Substitutions in a nanobody modelled against a Bdellovibrio Mut7-C RNAse domain-containing protein

Target, the Mut7-C RNAse domain-containing protein: MNEKHTFLVDENLLGLVRWLRMMGFDAASFKALSDDELLKIAYHQKRILLTKDRLFFARMPENLGYLVQSEEPEDQLVEVLKHYRIMPDENALSRCFKCNTPIEEIDRDKVKDKVDAKTFSIYQSFFWCPHCQKVYWEGSHFSKMQNKVEEVRKACKFDE

Starting nanobody, numbered sequentially along the chain: DVQLVESGGGLVQAGGSLRLSCAASGFTISSALMYWGRQAPGKGREWVSGIFGDDGYTAYASSVKGRFTISRDNAKNTLYLQMNNLKPEDTALYYCVKLELEEAGNSDYGRVYRYWGQGTQVTVSS

All structures were computed, and every statement about binding rests on those predicted interfaces rather than on measurement.

The first variant, Arg114Tyr, replaced a CDR3 arginine that formed a salt bridge with target Glu37 and a hydrogen bond to the backbone of target Ala32. It ranked worse than the starting design, which remained the baseline. Tyrosine lay against Glu37 and hydrogen-bonded to it, but this apparently did not repay the loss of both the charge pair and the backbone bond.

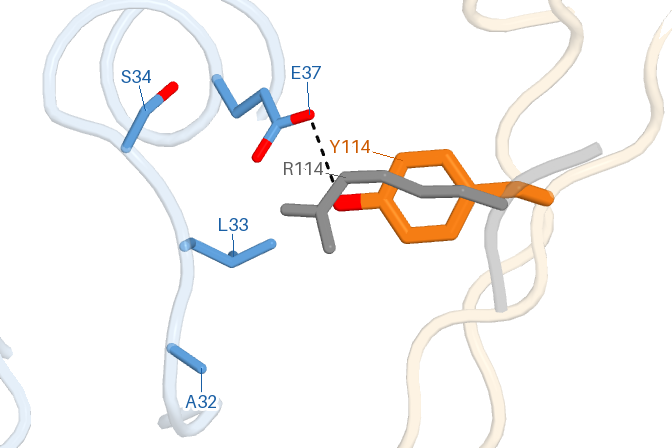
Arg114Tyr near target Ala32 and Glu37, with the old side chain in gray, the new one in orange and target residues in blue. Each close-up shows one of several predicted models, with close polar atoms joined by dashes; the description keeps to bonds found in a majority of the models.

Phe52Tyr added a hydroxyl to a CDR2 ring resting against target Lys40 and His44. Computed binding was essentially unchanged, and the substitution was not adopted. Tyrosine kept the same partners, suggesting that the ring supplied the useful contact.

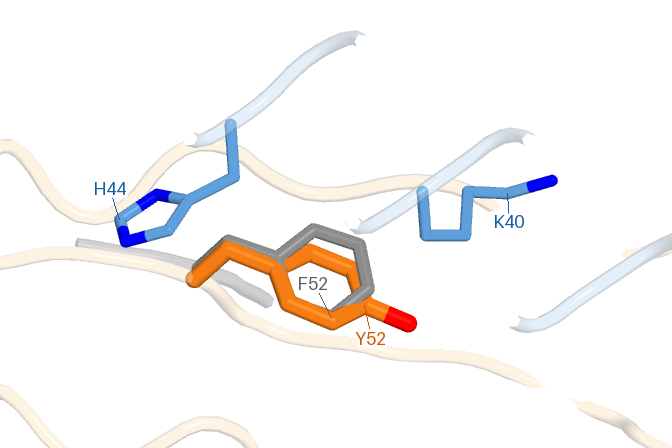
Phe52Tyr beside target Lys40 and His44.

Tyr57Phe/Ala104Pro/Asp108Glu came next. In CDR2, Tyr57 touched target Tyr43. In CDR3, Ala104 grazed target Cys99 and His131, while Asp108 contacted target Leu14, paired with Arg18 and made a backbone hydrogen bond to Arg21. The modelled interface deteriorated. Phe57 additionally reached Lys40, Pro104 settled against Cys99, and Glu108 kept the aspartate's interactions while adding packing with Arg18 and Lys98. These contacts did not explain the decline, and no single substitution could be blamed.

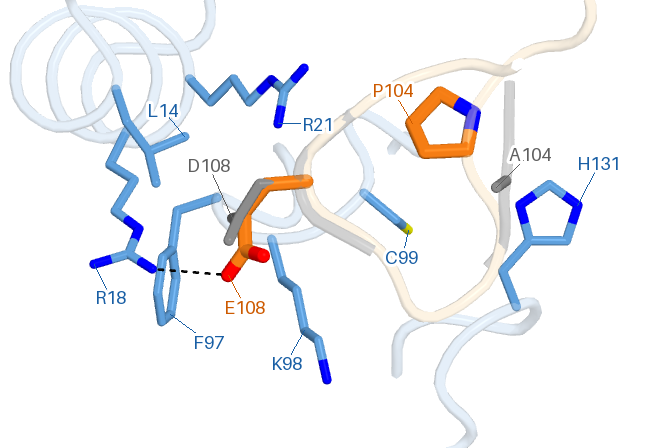
Asp108Glu and Ala104Pro with target Leu14, Arg18, Arg21, Lys98, Cys99 and His131.

Leu101Thr altered a CDR3 residue lying against target Phe30 and Ile41. Computed binding went up, and this variant became the baseline. Threonine retained both contacts and hydrogen-bonded to target Gln45, so its mix of methyl and hydroxyl probably suited the polar edge of this hydrophobic patch. Elsewhere, new contacts included a salt bridge from binder Asp54 to target Lys46, while binder Tyr35 lost its hold on target Glu37.

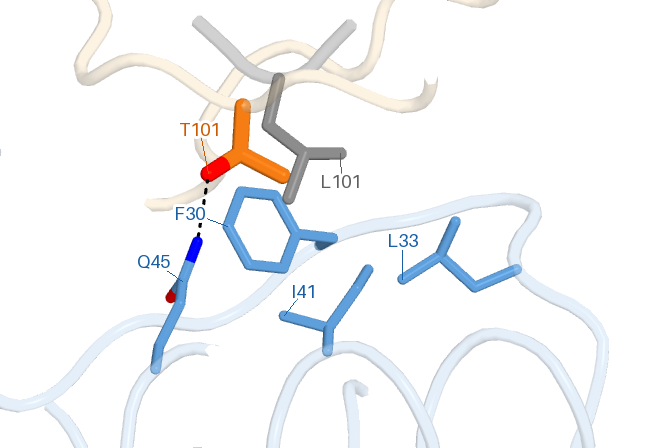
Leu101Thr among target Phe30, Leu33, Ile41 and Gln45.

In Leu99Met, the CDR3 leucine touching target Glu37 and Ile41 gave way to a more flexible side chain. The change was predicted to be tolerated, without gain, and the baseline stood. Methionine met the same residues, consistent with a site that accepted either hydrophobic shape.

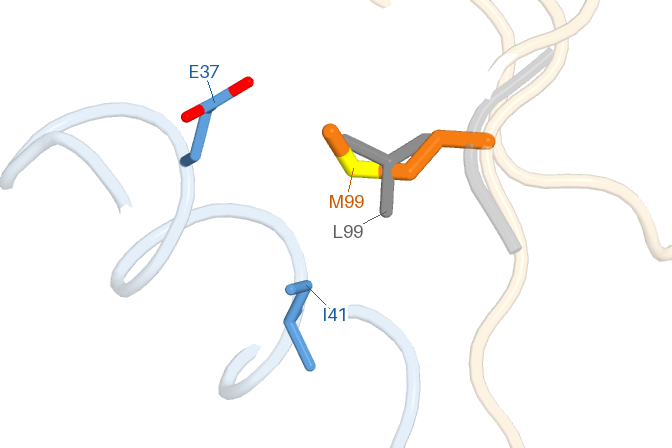
Leu99Met against target Glu37 and Ile41.

Leu33Ile/Tyr109Asn/Arg114Asn spanned two loops. Binder Leu33, in CDR1, contacted target Lys40, Ile41 and His44. In CDR3, Tyr109 lay among target Glu11, Ser29, Phe30 and Lys31 and hydrogen-bonded to the Glu11 backbone, and Arg114 paired with target Glu37. The variant ranked far worse, and no reliable binding mode emerged. Removal of the well-embedded tyrosine ring was a plausible cause, but could not be separated from the other changes.

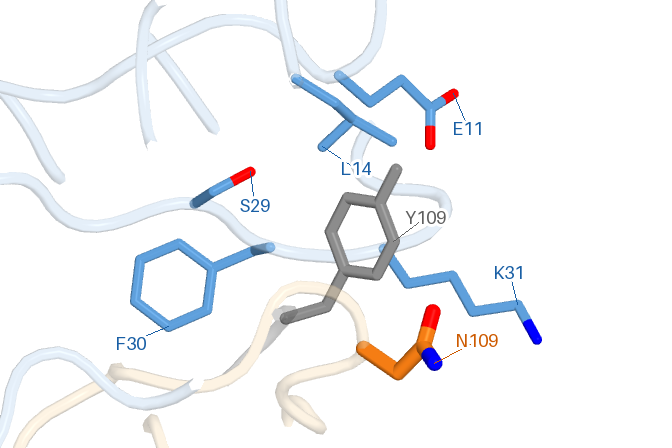
Tyr109Asn with target Glu11, Leu14, Ser29, Phe30 and Lys31.

Asn106Asp placed a negative charge at a CDR3 position adjoining target Cys132. The substitution was predicted to be damaging. Aspartate left Cys132 and only brushed target Lys98, while binder Asp108 lost the salt bridge and backbone hydrogen bond it had been making with that lysine. The extra charge may have unsettled this stretch of the loop.

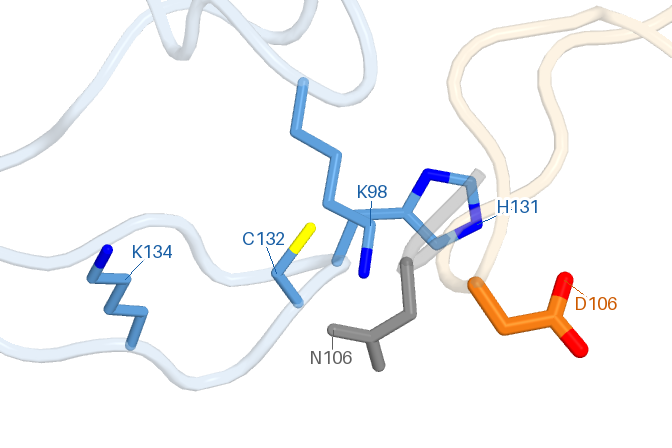
Asn106Asp near target Lys98, His131, Cys132 and Lys134.

Leu33Trp/Glu103Ile/Arg114Asp again changed the binder leucine facing target Lys40, Ile41 and His44 and the arginine paired with target Glu37. It also replaced CDR3 Glu103, which hydrogen-bonded to target Asn100 but sat near the like-charged Asp26. Computed binding fell steeply, and the nanobody could not be placed with confidence. Crowding by tryptophan, repulsion between Asp114 and Glu37, or the lost Asn100 bond could each have contributed.

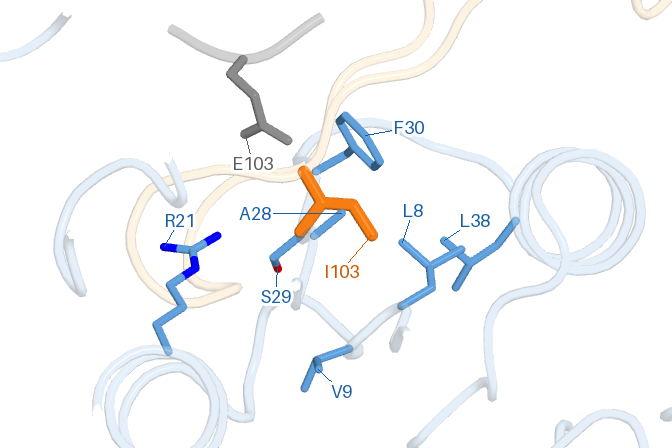
Glu103Ile, laid onto the earlier design's pose, with target Arg21, Ala28, Ser29 and Phe30.

Gly105Pro stiffened CDR3 at a point that only skimmed target Cys99, His131 and Cys132. The ranking hardly moved, and the baseline was kept. The proline ring rested on His131, evidently too modest an addition to matter alone.

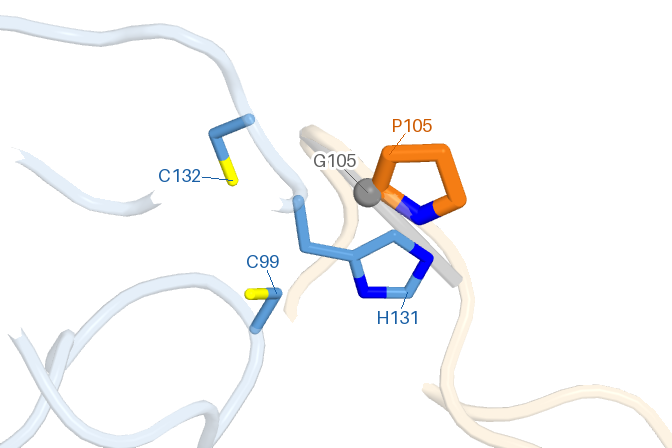
Gly105Pro beside target Cys99, His131 and Cys132.

Gly53Ser introduced a side chain where the CDR2 backbone hydrogen-bonded to target His44. The modelled interface was neither better nor worse, so glycine stayed. Serine also bonded to His44, which probably amounted to an even exchange. Binder Tyr35 regained its contacts with target Glu37, to no evident benefit.

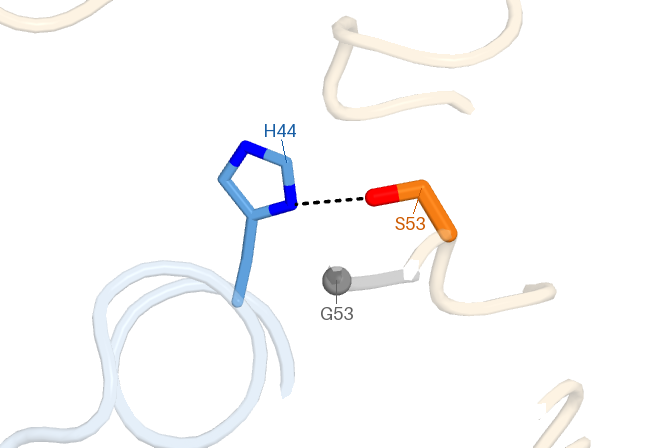
Gly53Ser next to target His44.

Phe52Tyr/Leu99Met/Gly105Pro united three substitutions previously tried singly. In the baseline, Phe52 touched target Lys40, Tyr43 and His44, Leu99 touched target Glu37 and Ile41, and Gly105 lay loosely by target Cys99, His131 and Cys132. Together they improved the modelled interface, and all three were carried forward. Tyr52 contacted Lys40 and His44, Met99 kept the leucine's partners, Pro105 met His131, and binder Tyr35 came to lie against Lys40. Since each had been neutral alone, small effects may have added up.

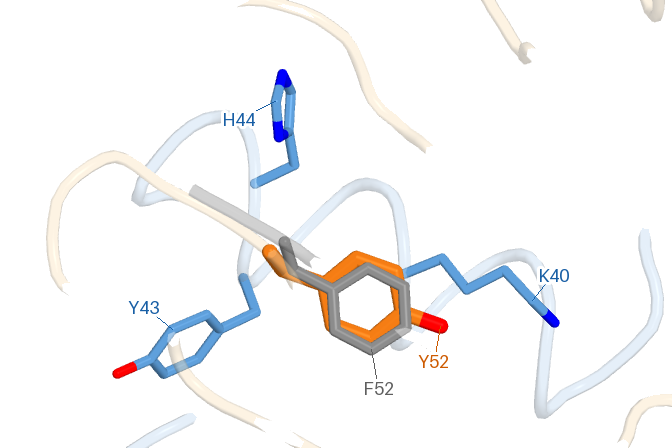
Phe52Tyr with target Lys40, Tyr43 and His44.

Arg114Tyr was then revisited on this baseline, where the arginine's only interaction was its salt bridge with target Glu37. This time the substitution was predicted to be advantageous, and it entered the baseline. Tyrosine hydrogen-bonded to Glu37, as before. The arginine it replaced no longer bonded to the backbone of target Ala32, so there may have been less to lose than in the starting design.

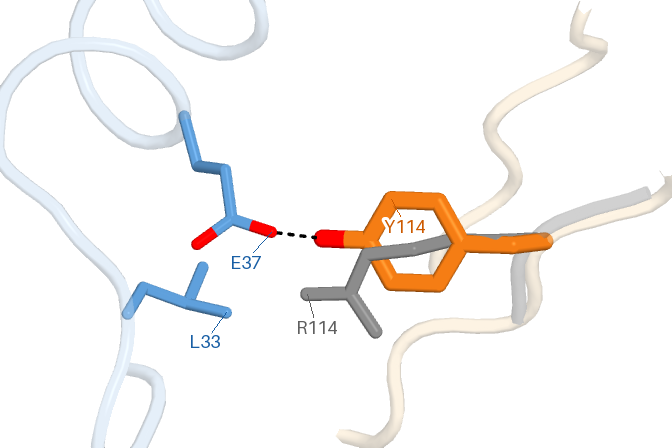
Arg114Tyr near target Leu33 and Glu37.

Tyr52Asp/Ala104Glu/Ser107Tyr replaced the CDR2 ring lying against target Lys40, Tyr43 and His44, along with two CDR3 residues in marginal contact, Ala104 with target Cys99 and His131 and Ser107 with target Lys98 and Cys99. Computed binding went down. Asp52 gained a salt bridge to Lys40 and a hydrogen bond to His44, while Glu104 and Tyr107 remained peripheral. However, binder Tyr35 and Trp47 lost contact with Lys40, and binder Gly53 lost its bond to His44. The new polar interactions may not have compensated, although the three effects were not separated.

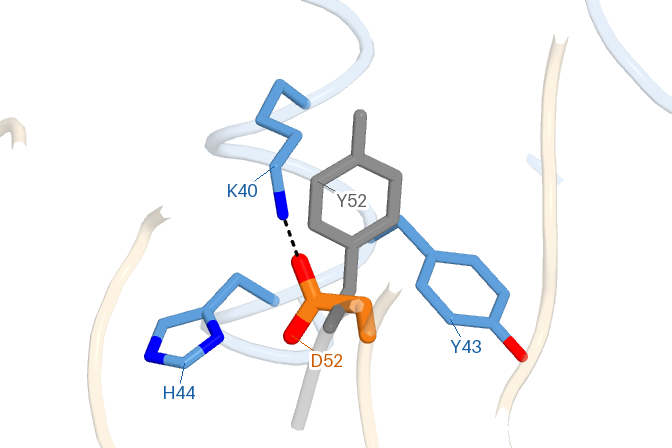
Tyr52Asp facing target Lys40, Tyr43 and His44.

Ala32Leu enlarged a CDR1 residue that made only glancing contact with target His44. The modelled interface deteriorated sharply. Leu32 formed a backbone hydrogen bond to His44, but its side chain gained no packing, and neighbouring binder Leu33 lost contact with target Lys40. The added bulk may have distorted CDR1, though the contacts hardly accounted for so large a decline.

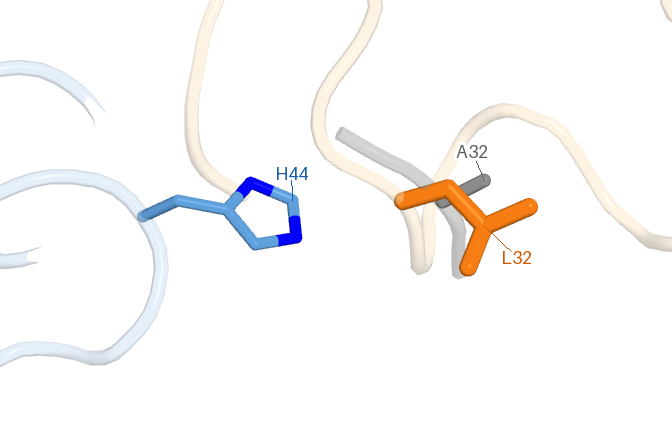
Ala32Leu beside target His44.

Tyr35Ala removed the CDR1 ring that leaned on target Lys40. This variant ranked below the baseline. Alanine made no lasting contact with the target, and new interactions of binder Trp47 with target Glu37 and binder Asp55 with target Tyr43 did not offset the loss. A large side chain was probably needed to reach the lysine.

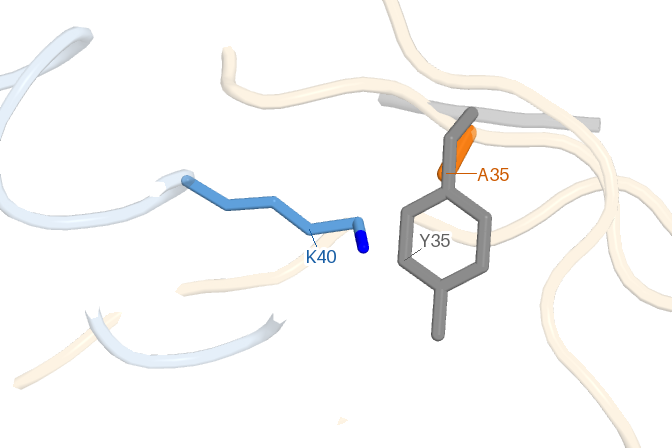
Tyr35Ala opposite target Lys40.

Asp108Trp replaced a CDR3 residue that formed salt bridges with target Arg18 and Lys98, touched Leu14, and made backbone hydrogen bonds to Arg21 and Lys98. Computed binding stayed about level, and aspartate was retained. Tryptophan gave up the salt bridges and the Lys98 backbone bond, but kept the bond to Arg21 and spread across target Leu14, Arg18, Phe97 and Lys98. Broad packing apparently stood in for charge pairing.

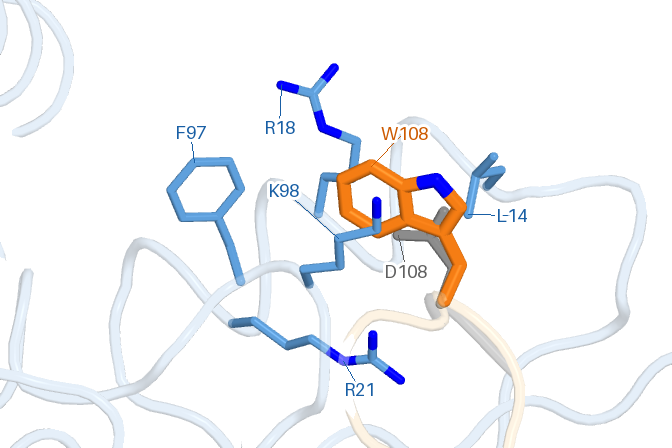
Asp108Trp among target Leu14, Arg18, Arg21, Phe97 and Lys98.

Tyr35Asn/Asp54Ala/Tyr114Leu affected all three CDRs. Tyr35 rested on target Lys40, Asp54 lay at the fringe of target Lys46, and Tyr114 hydrogen-bonded to target Glu37. The combination was predicted to be damaging. Asn35 scarcely reached Lys40, and neither Ala54 nor Leu114 held a stable contact. Loss of the ring at 35 fitted the result of Tyr35Ala, but the missing Glu37 bond may also have mattered.

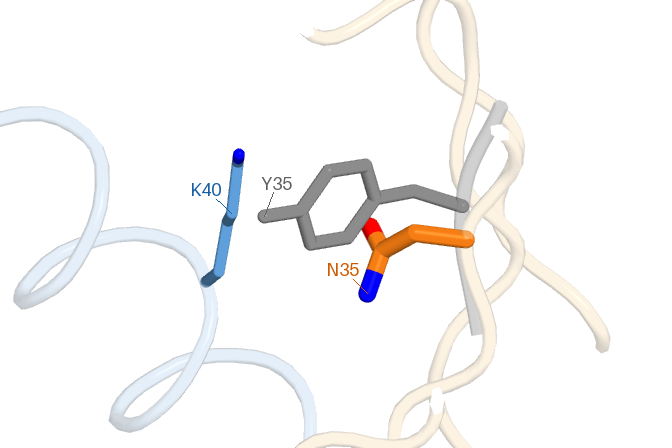
Tyr35Asn near target Lys40.

Tyr52Ile exchanged the CDR2 ring touching target Lys40, Tyr43 and His44 for a branched aliphatic side chain. Computed binding dropped heavily. Isoleucine still met Tyr43 and His44, but both it and binder Tyr35 lost contact with Lys40. Taken with the phenylalanine and aspartate variants, this suggested that the position favored a flat aromatic ring, and that hydrophobicity alone was insufficient.

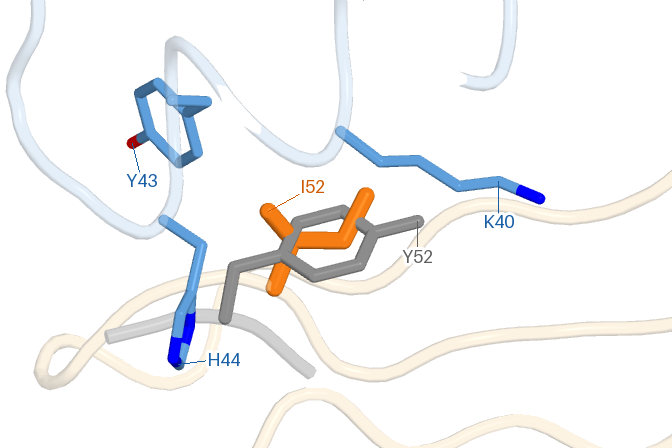
Tyr52Ile with target Lys40, Tyr43 and His44.

The best design carried Phe52Tyr/Leu99Met/Leu101Thr/Gly105Pro/Arg114Tyr and ranked far above the starting nanobody, with a confidently predicted interface. Its sequence was: DVQLVESGGGLVQAGGSLRLSCAASGFTISSALMYWGRQAPGKGREWVSGIYGDDGYTAYASSVKGRFTISRDNAKNTLYLQMNNLKPEDTALYYCVKMETEEAPNSDYGRVYYYWGQGTQVTVSS

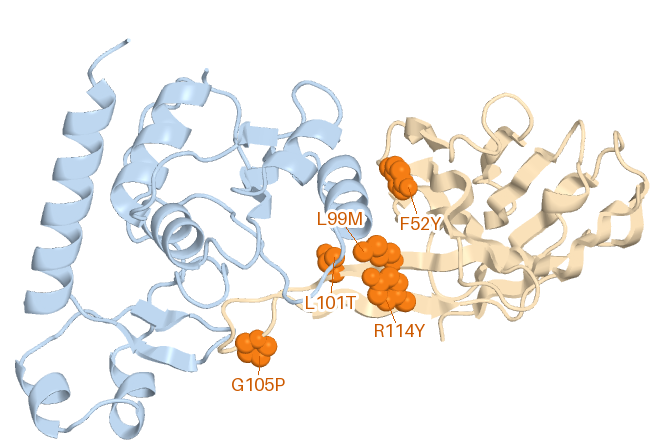
The final complex, with the target in pale blue, the binder in pale orange and side chains that differ from the start as orange spheres.

Overall, the predictions favored a binder that covered the helical target residues Lys40, Tyr43 and His44 with an aromatic ring at 52, tyrosine at 35 and a small residue at 32. Binder Leu33, Tyr57 and framework Trp47 completed that surface, although none was tested alone. Near target Ile41, the models accepted leucine or methionine at 99 and preferred threonine at 101, which also bonded to target Gln45. Target Glu37 was served by a hydrogen-bond donor at 114, with the choice between arginine and tyrosine depending on the rest of the design.

Along CDR3, the best-ranked design kept Tyr109 against target Glu11 and Ser29 to Lys31, Asn106 against target Cys132, and Pro105 against target His131. Position 108, facing target Arg18 and Lys98, accepted either aspartate or tryptophan. The predictions disfavored leucine at 32, loss of the rings at 35 or 52, a negative charge at 106, and the combinations that changed 33 and 114 along with 103 or 109.